Antibody variants against the putative septation protein SpoVG

The target is the putative septation protein SpoVG from the Terrabacteria group.

Target sequence: MEITRVTVREIDMNMVKGIASIILDDCFVVHDLRIVDGDRGYFVAMPSRKLPNGDFKDIAHPLNSETREKIQEAVLREFFKVKKGKGEKLQAEEVF

Starting antibody, heavy chain (HC) and light chain (LC) variable domains: VH: EVQLVESGGGLVQPDGSLRLSCAVSGYTFSLVAIYNWIRQTPGKGLEWVASVYGSGTTYYNPSVKGRITISRDGSKNTFYLQMNSLRAEDTAVYYCAKEGQSRSSRSGFVWGQGTLVTVSS VL: DIQLTQSPSSLSASVGDRVTITCRASKSLNDRLIRGTNWYQQKPGRAPKLLIYAASSLQSGVPSRFSGSGSGTDFTLTISSLQPEDFATYYCQQLSRSSVTFGQGTKVEIK

Predicted structure:
């Protein structure tokens, strides 16, 4: 499985700093991934819906940690590129 | 699987310096990775020493401020603990650890085997 | 400045017993930053091993007799039927943006 495109829109809603979409293998899209500035650094939350009991359930999600890390790396790399366009320069992001 | 191996421990004199290394295998470079050093003495339990994030941001236990530096070399899958001005209370087993990931969240630490540092008197 | 206090500091129990270890945080974390407690087992001469993460999630490969629960400042680790190989010291852990904290440990001895 290859992540063939990532798009990011920067926002500022408490801990949520961006919204992302990913295209898999040039043929499948997942919308509404959220970029979160959490207590242990940035992470990417999967799209979810609120259940009647008030809990949230992911509507699209990885089945293993390798796939989750692959999605997070791709989304965060694009997110920091977008932030670079606002004058913030991160040394690690220039390498990516 | 992810494995961590410490090296560089040994006997060192007070006020000496020592550099510990942690070689990491079974993963690729990650912007979300968090690497840690934890030390343990008989009777004192586990004490966190330092962390370095994939971003390069570092955090330290106040008890080691100014004497200890954590760093990472992403090209070598290795991270380090530089210890200066060593004291008897720094005698401990030093573990390196990586914060793990599940399919849905961060998990707990994956630990190395430990390396003994003895600051002789 | 978060301290984690485990109770008891040590215990002795028989094979088959139900064992409960508690971990209390001196302060609750910010609600949006609360991550729950991780639990580790450490046998003499070995590195700690993850048992439970995020208060109640069982780590892969860990026997189902181990379970975790709790929220806020109070967390527990339970061993439903103690086995001879469960002789060890157990540690709780909490994580924040700028620090890592461990409990003082609970030594479990089997008669």
């Amino acid at each position: 499985m290859e992540i063939t495109r990532v798009t990011v829109r920067e926002i500022d809603m408490n801990m949520v700093k961006g919204i992302a979409s990913i295209i898999l293998d040039d043929c499948f899209v997942v919308h509404d991934l959220r970029i979160v500035d959490g207590d242990r650094g940035y992470f990417v939350a999967m799209p979810s819906r609120k259940l009647p009991n008030g809990d949230f359930k992911d509507i699209a999600h990885p089945l293993n940690s390798e796939t989750r890390e692959k999605i997070q790396e791709a989304v965060l790399r694009e997110f920091f590129k977008v932030k670079k366009g606002k004058g913030e320069k991160l040394q690690a992001e220039e390498v990516f | 699987e992810v494995q961590l191996v410490e090296s560089g421990g040994g006997l060192v004199q007070p006020d000496g310096s020592l550099r510990l290394s942690c070689a990491v295998s079974g993963y690729t470079f990650s912007l979300v990775a968090i690497y840690n050093w934890i030390r343990q003495t008989p009777g004192k339990g586990l004490e966190w020493v330092a962390s370095v994030y994939g971003s390069g941001t570092t955090y330290y236990n106040p008890s080691v401020k100014g004497r200890i530096t954590i760093s990472r070399d992403g090209s070598k899958n290795t991270f380090y603990l530089q210890m200066n001005s060593l004291r008897a209370e720094d005698t401990a087993v030093y573990y390196c650890a990586k914060e793990g990931q599940s399919r849905s969240s961060r998990s707990g630490f994956v630990w190395g085997q430990g390396t003994l540092v003895t600051v002789s008197s | 400045d978060i301290q984690l206090t485990q109770s008891p500091s040590s215990l002795s129990a028989s094979v088959g017993d139900r064992v409960t270890i508690t971990c209390r945080a001196s302060k609750s974390l910010n609600d949006r930053l609360i991550r729950g407690t991780n639990w580790y087992q450490q046998k003499p001469g070995r590195a700690p091993k993850l048992l439970i993460y995020a208060a109640s999630s069982l780590q892969s490969g860990v026997p189902s007799r181990f379970s975790g629960s709790g929220s806020g400042t109070d967390f527990t680790l339970t061993i439903s039927s103690l086995q001879p190989e469960d002789f060890a010291t157990y540690y709780c852990q909490q994580l924040s943006r700028s620090s890592v904290t461990f409990g003082q440990g609970t030594k479990v001895e089997i008669k």

Residues are numbered sequentially along each chain. Every structure and every verdict on binding here is computed, not measured at the bench.

The first variant carries one substitution, HC R106H in CDR-H3, and is predicted to bind much worse. In the starting design, the R106 side chain hydrogen-bonds to the backbone of target R40. With histidine the model finds no placement it trusts, so the replacement contacts cannot be read. Histidine is shorter than arginine, which may cost it that bond. The starting design remains the working design.

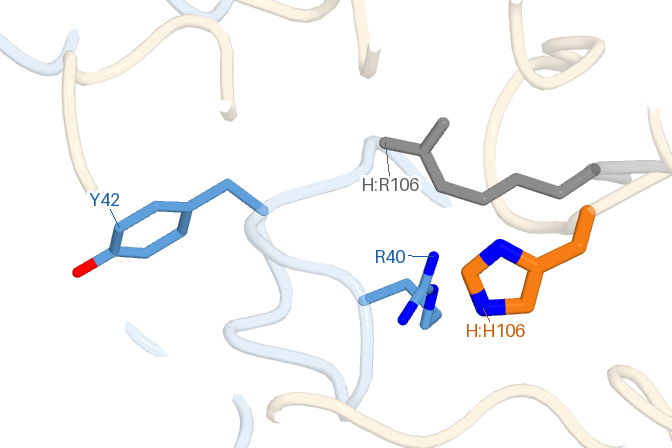
HC R106H laid onto the earlier design's placement near target R40 and Y42, with the old side chain gray, the new one orange and the target's residues blue. Here and below, any dashes link polar atoms that lie close in one sampled model; the description keeps to bonds found in a majority of the models.

The next variant pairs HC L31D with HC V32R, neighbors in CDR-H1, and is computed to be strongly unfavorable. L31 makes a backbone hydrogen bond to target E73 and rests its side chain against E73 and L76, while V32 has only slight contact with the same helix. The variant's own contacts are too uncertain to interpret. Aspartate puts a negative charge beside E73, a likely source of repulsion. Neither substitution is kept.

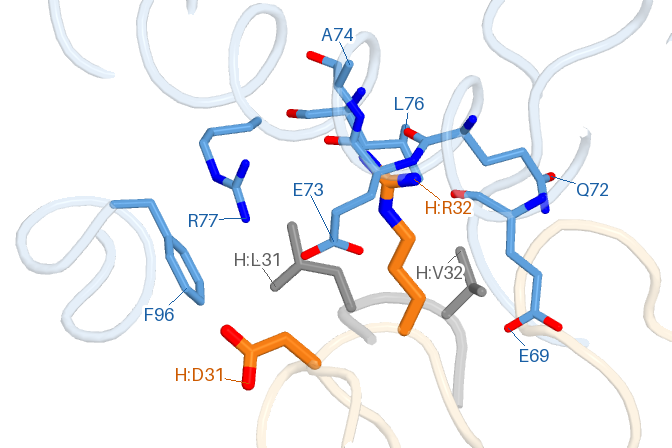
HC L31D and V32R laid onto the earlier design's placement, with target E69, Q72, E73, A74, L76, R77 and F96.

HC F29L in CDR-H1 and HC S105R in CDR-H3 are tried together, and the pair is far less likely to bind, by the model. F29 lightly touches target E73, and S105 makes a backbone hydrogen bond to target R68. No reliable arrangement emerges for either replacement. An arginine at 105 probably meets like charge at R68, though the pair cannot show which change does the harm. The working design is unchanged.

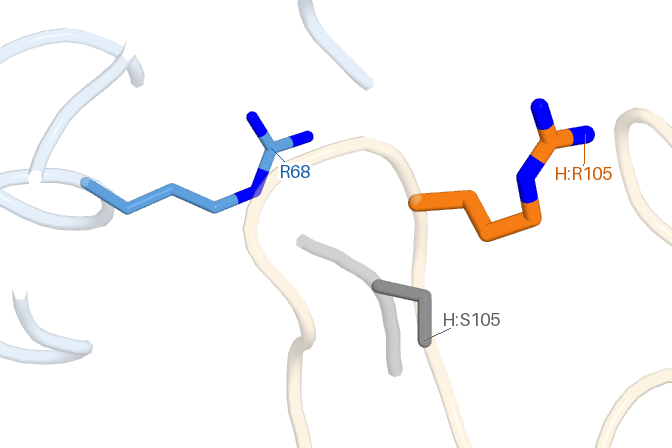
HC S105R beside target R68.

One substitution on each chain follows, HC R103T in CDR-H3 and LC L33R in CDR-L1, and this variant underperforms in silico. R103 lies against target L63 and N64, and LC L33 lightly touches target M15 and D39. The prediction for the variant is too unsure to show what takes their place. Threonine is much shorter than arginine and may not reach as far. Both residues stay as they were.

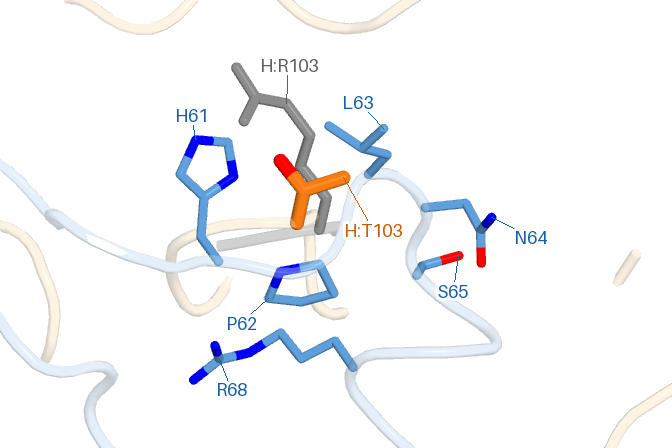
HC R103T near target H61, P62, L63, N64, S65 and R68.

HC L31V in CDR-H1 is combined with LC S96P in CDR-L3, and the variant is predicted to bind worse. L31 contributes its backbone bond to target E73 and its packing on E73 and L76; LC S96 makes a backbone hydrogen bond to target R40. How the new residues sit is unresolved. Valine, smaller than leucine, may cover less of L76, but proline could equally be at fault. Neither goes forward.

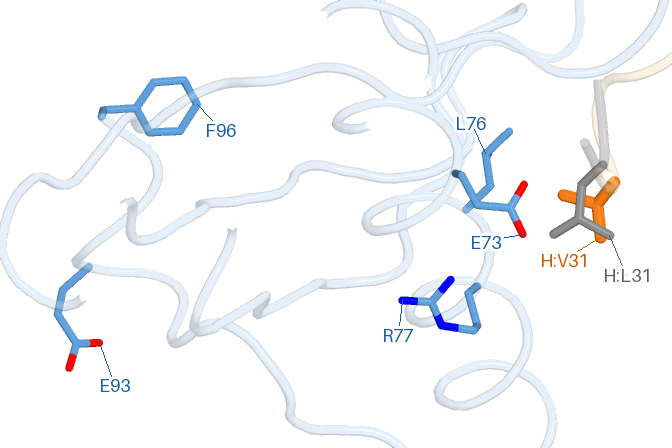
HC L31V near target E73, L76, R77, E93 and F96.

HC S30L in CDR-H1 and HC S105G in CDR-H3 make up the next variant, which is predicted to bind better. S30 had only light contact with target E73; L30 makes a backbone hydrogen bond to it. G105 gives up the backbone bond to target R68 and stays only loosely near it. Elsewhere, HC K98 gains a salt bridge with target E69, Q101 a hydrogen bond to Q72, and R103 a backbone hydrogen bond to R68, while R106 loses its bond to the backbone of R40. Glycine's flexibility may help the loop resettle, but the gain belongs to the pair. Both substitutions enter the working design.

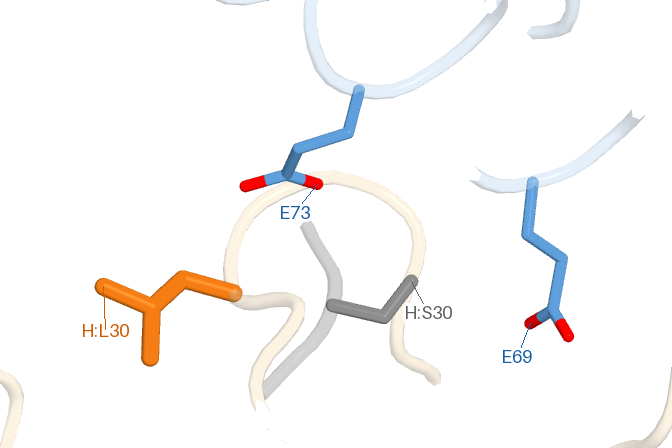
HC S30L near target E69 and E73.

HC R106H returns, now alone on the updated working design, and this time it is predicted to be advantageous. Here R106 packs on target R40 without hydrogen-bonding to it, leaving two like charges close together. H106 keeps the packing and bonds to the backbone of R40. Histidine carries less positive charge, which probably eases the repulsion. HC Y27 also trades a hydrogen bond to target E69 for packing on S65 and E66, and Q101 now packs on R68; small contacts from Y53 to G41 and from R103 to L63 disappear. The same substitution thus gets opposite verdicts in two backgrounds. H106 is carried forward.

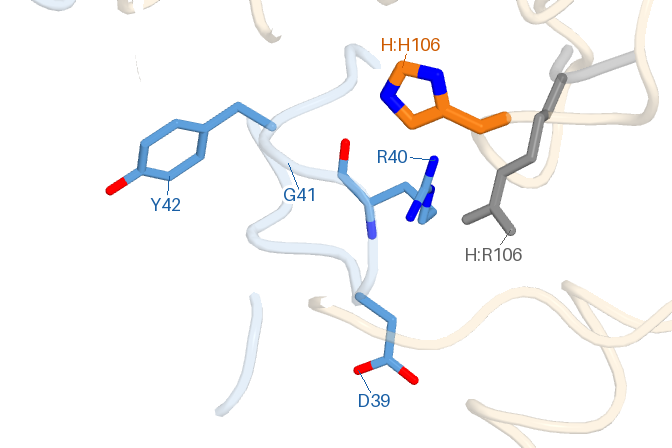
HC R106H near target D39, R40, G41 and Y42.

HC Q101D in CDR-H3 and LC V100Y in CDR-L3 come next, and the variant is predicted to be severely damaging. Q101 packs on target R68 and E69 and hydrogen-bonds to Q72, whereas LC V100 has little contact with R40. The model cannot place the altered residues with any assurance. Aspartate is shorter than glutamine and shares its charge with E69, which may explain part of the loss. The working design stands.

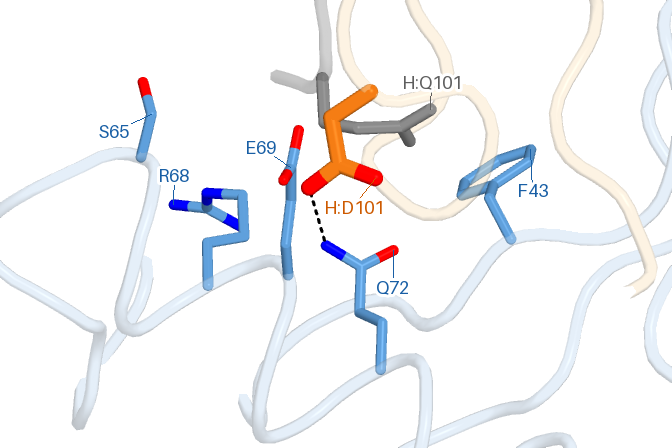
HC Q101D near target F43, S65, R68, E69 and Q72.

HC L30S, which restores the original serine, is paired with LC R35K in CDR-L1, and the variant is less likely to bind, by the model. S30 now hydrogen-bonds to target E73 through its side chain, in place of leucine's backbone bond. LC R35 was only close to target M15, and K35 has no lasting contact. HC V32, HC Y53 and LC L33 each pick up a contact, but Y27 no longer packs on S65 and E66, nor F29 on E69. That lost aromatic packing may outweigh the gains. L30 and R35 are retained.

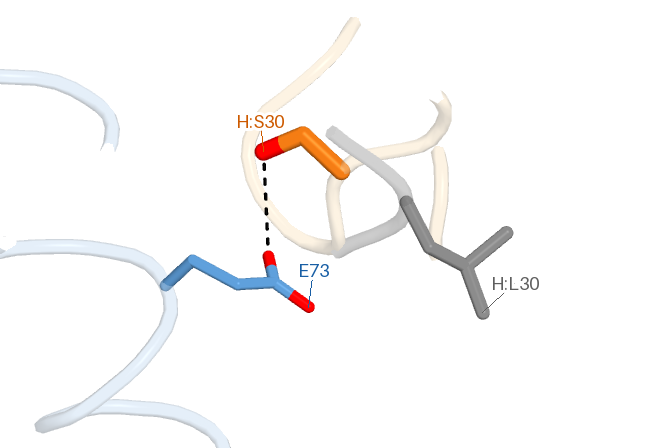
HC L30S beside target E73.

HC F29I in CDR-H1 and LC R97N in CDR-L3 are changed together, and the variant is computed to be highly unfavorable. F29 packs on target E69, K70 and E73. LC R97 forms a salt bridge with target D37, hydrogen-bonds to the backbone of G38 and packs on D39. The variant's contacts cannot be trusted, but asparagine is uncharged and cannot replace a salt bridge, a likely reason for at least part of the drop. Neither substitution is adopted.

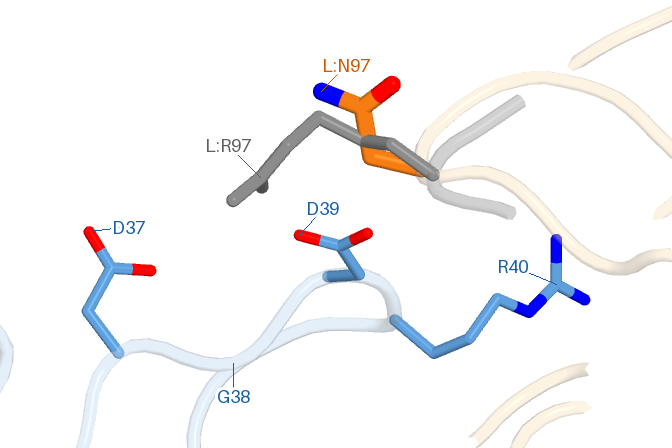
LC R97N near target D37, G38, D39 and R40.

HC Y27G in CDR-H1 and HC Y53I in CDR-H2 together give a variant predicted to bind far worse. Y27 packs on target S65, E66 and E69; glycine, with no side chain, leaves that spot empty. I53 still packs on target R40 but lacks tyrosine's hydrogen bond to it. F29 also loses its packing on the helix, and new contacts from L30 to E69 and V32 to L76 do not compensate. Losing two aromatic side chains is the probable cause, with the shares unknown. Both tyrosines stay.

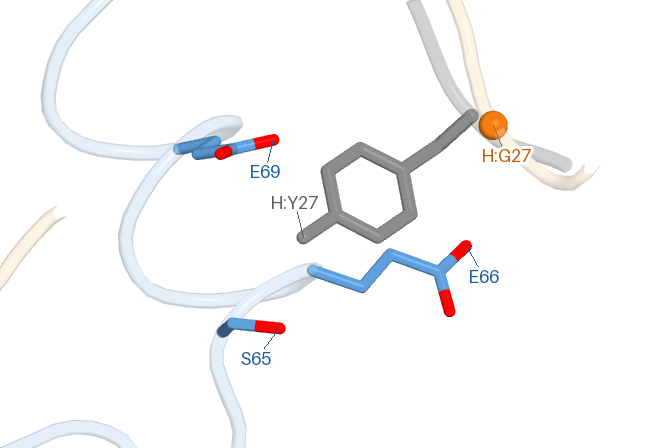
HC Y27G near target S65, E66 and E69.

Two CDR-H1 substitutions, HC Y27Q and HC L31T, are combined next, and the variant strongly underperforms in silico. Q27 hydrogen-bonds to target E69 but loses tyrosine's packing. T31 hydrogen-bonds to target E73 and still touches E73 and R77, but no longer L76. F29 loses E69 and K70, and L30 its bond to E73, while Y53 and R103 gain contacts elsewhere. Polar contacts apparently do not replace the larger, less polar surfaces of tyrosine and leucine. The working design keeps both.

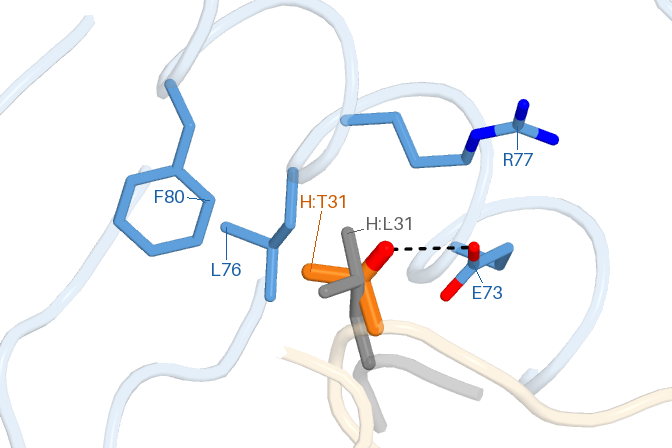
HC L31T near target E73, L76, R77 and F80.

HC E99D and HC H106P, both in CDR-H3, form a variant that outperforms the working design in silico. D99 preserves the salt bridge with target R40. P106 gives up histidine's hydrogen bond to the backbone of R40 but packs on both R40 and F43. LC R97 gains a backbone-to-backbone bond with target D39 as its packing there fades, and HC Y53 loses its hydrogen bond to R40. Proline's nonpolar ring probably suits F43, though the two changes are not separated. Both are carried forward.

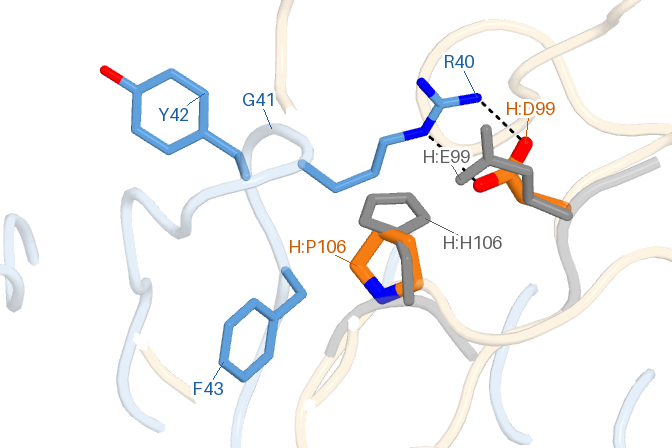
HC H106P and E99D near target R40, G41, Y42 and F43.

On the light chain, G36L in CDR-L1 and S96G in CDR-L3 are introduced together, and the variant is predicted to bind better. G36 had no lasting contact; L36 packs on target D39 and R40. G96 keeps the backbone hydrogen bond to R40 that serine made, so the serine side chain seems dispensable. HC Y53 also recovers its hydrogen bond to R40. Both substitutions join the working design.

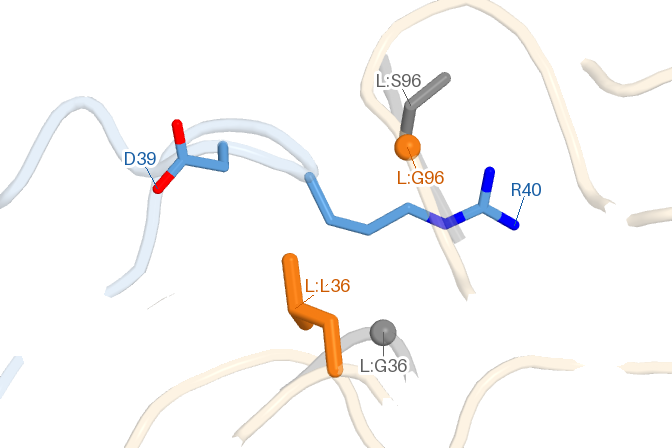
LC S96G and G36L near target D39 and R40.

HC L31W and HC N36K, both in CDR-H1, are tested as a pair, and the result is predicted to be very damaging. L31 bonds through its backbone to target E73 and packs on E73, L76 and R77, while N36 hydrogen-bonds to target R40. The new arrangement is too doubtful to describe. Lysine would bring a positive charge toward R40, a plausible cause of repulsion, and tryptophan is far bulkier than leucine. Neither is kept.

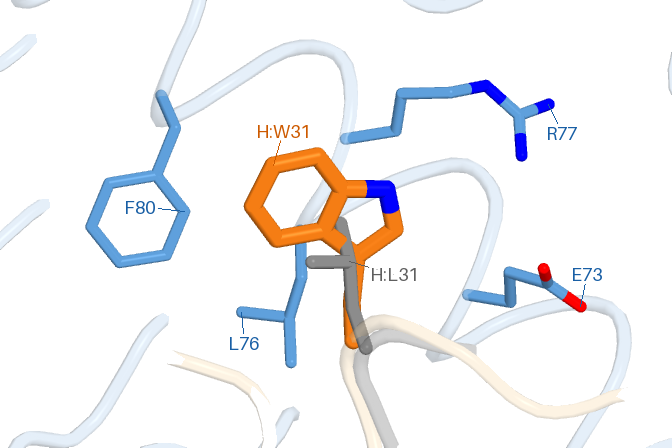
HC L31W near target E73, L76, R77 and F80.

HC I34D in CDR-H1 and LC G96Q in CDR-L3 are combined, and the variant is far less likely to bind, by the model. I34 packs on target R40; D34 only grazes it, forming no salt bridge despite the opposite charge. Q96 retains the backbone bond to R40. HC R103 swaps its salt bridge with target D58 for packing on L63 and N64, P106 comes away from R40, and Y27 from S65. The lost packing at 34 may matter most, but this is unproven. The working design is unchanged.

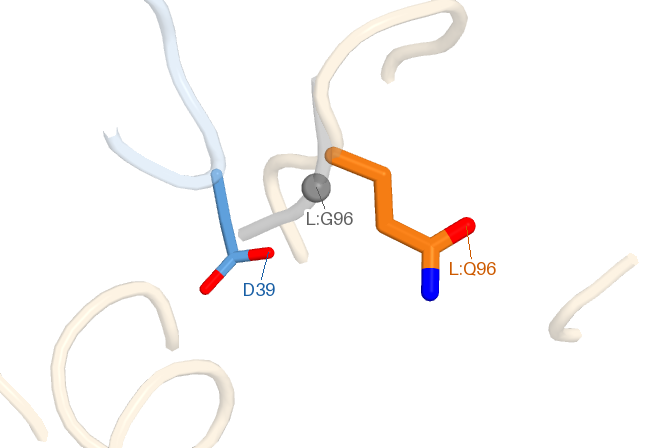
LC G96Q near target D39.

HC N36G in CDR-H1 and HC R103D in CDR-H3 are the next pair, and the variant is computed to be strongly unfavorable. G36 cannot supply asparagine's side-chain hydrogen bond to target R40. D103 packs on target F43 but loses arginine's salt bridge with D58, as expected when both residues are negative. Y27 also loses S65 and E66. Neither substitution is accepted.

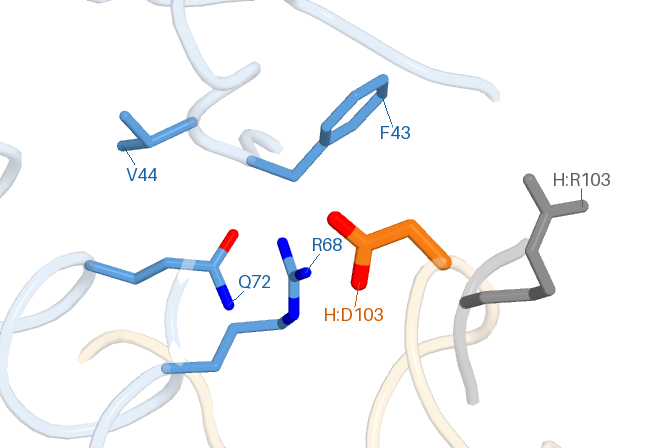
HC R103D near target F43, V44, R68 and Q72, with the old binder laid onto the new placement.

The overall best is therefore the working design with HC S30L, E99D, S105G and R106P and LC G36L and S96G. It is predicted to bind far better than the starting antibody.

Final antibody: VH: EVQLVESGGGLVQPDGSLRLSCAVSGYTFLLVAIYNWIRQTPGKGLEWVASVYGSGTTYYNPSVKGRITISRDGSKNTFYLQMNSLRAEDTAVYYCAKDGQSRSGPSGFVWGQGTLVTVSS VL: DIQLTQSPSSLSASVGDRVTITCRASKSLNDRLIRLTNWYQQKPGRAPKLLIYAASSLQSGVPSRFSGSGSGTDFTLTISSLQPEDFATYYCQQLGRSSVTFGQGTKVEIK

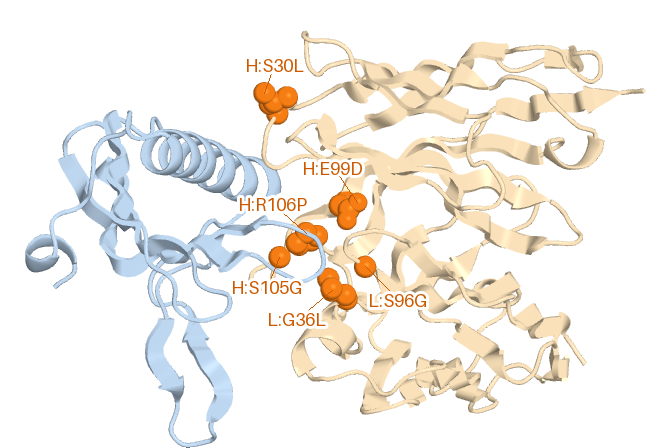
The whole final complex, with the target pale blue, the binder pale orange and the side chains that differ from the start shown as orange spheres.

The predictions favor a binder that covers one helix of this target with CDR-H1 and surrounds R40 with both chains. On the helix, HC 27 and 29 favor aromatic side chains, and HC 31 favors leucine: aspartate, valine, threonine and tryptophan all lose there, though always alongside another change. Leucine at HC 30 also looks preferable to serine. In CDR-H3, Q101 bridges R68, E69 and Q72, and R103 pairs with D58; shorter or acidic replacements fare badly in company.

Around R40, the predictions favor an acid at HC 99, tyrosine at 53, asparagine at 36 and a nonpolar residue at 34. HC 106 depends on its surroundings: histidine alone loses in the first background and wins in a later one, and proline then does well beside E99D. On the light chain, R97 suits D37, leucine at 36 adds packing, and position 96 works through its backbone, with glycine the favored choice so far. What to avoid is added positive charge near R40 or R68, added negative charge near E69, E73 or D58, and trading aromatic or leucine packing for small polar groups. Because most substitutions were made in pairs, these remain leanings, not proven rules for single positions.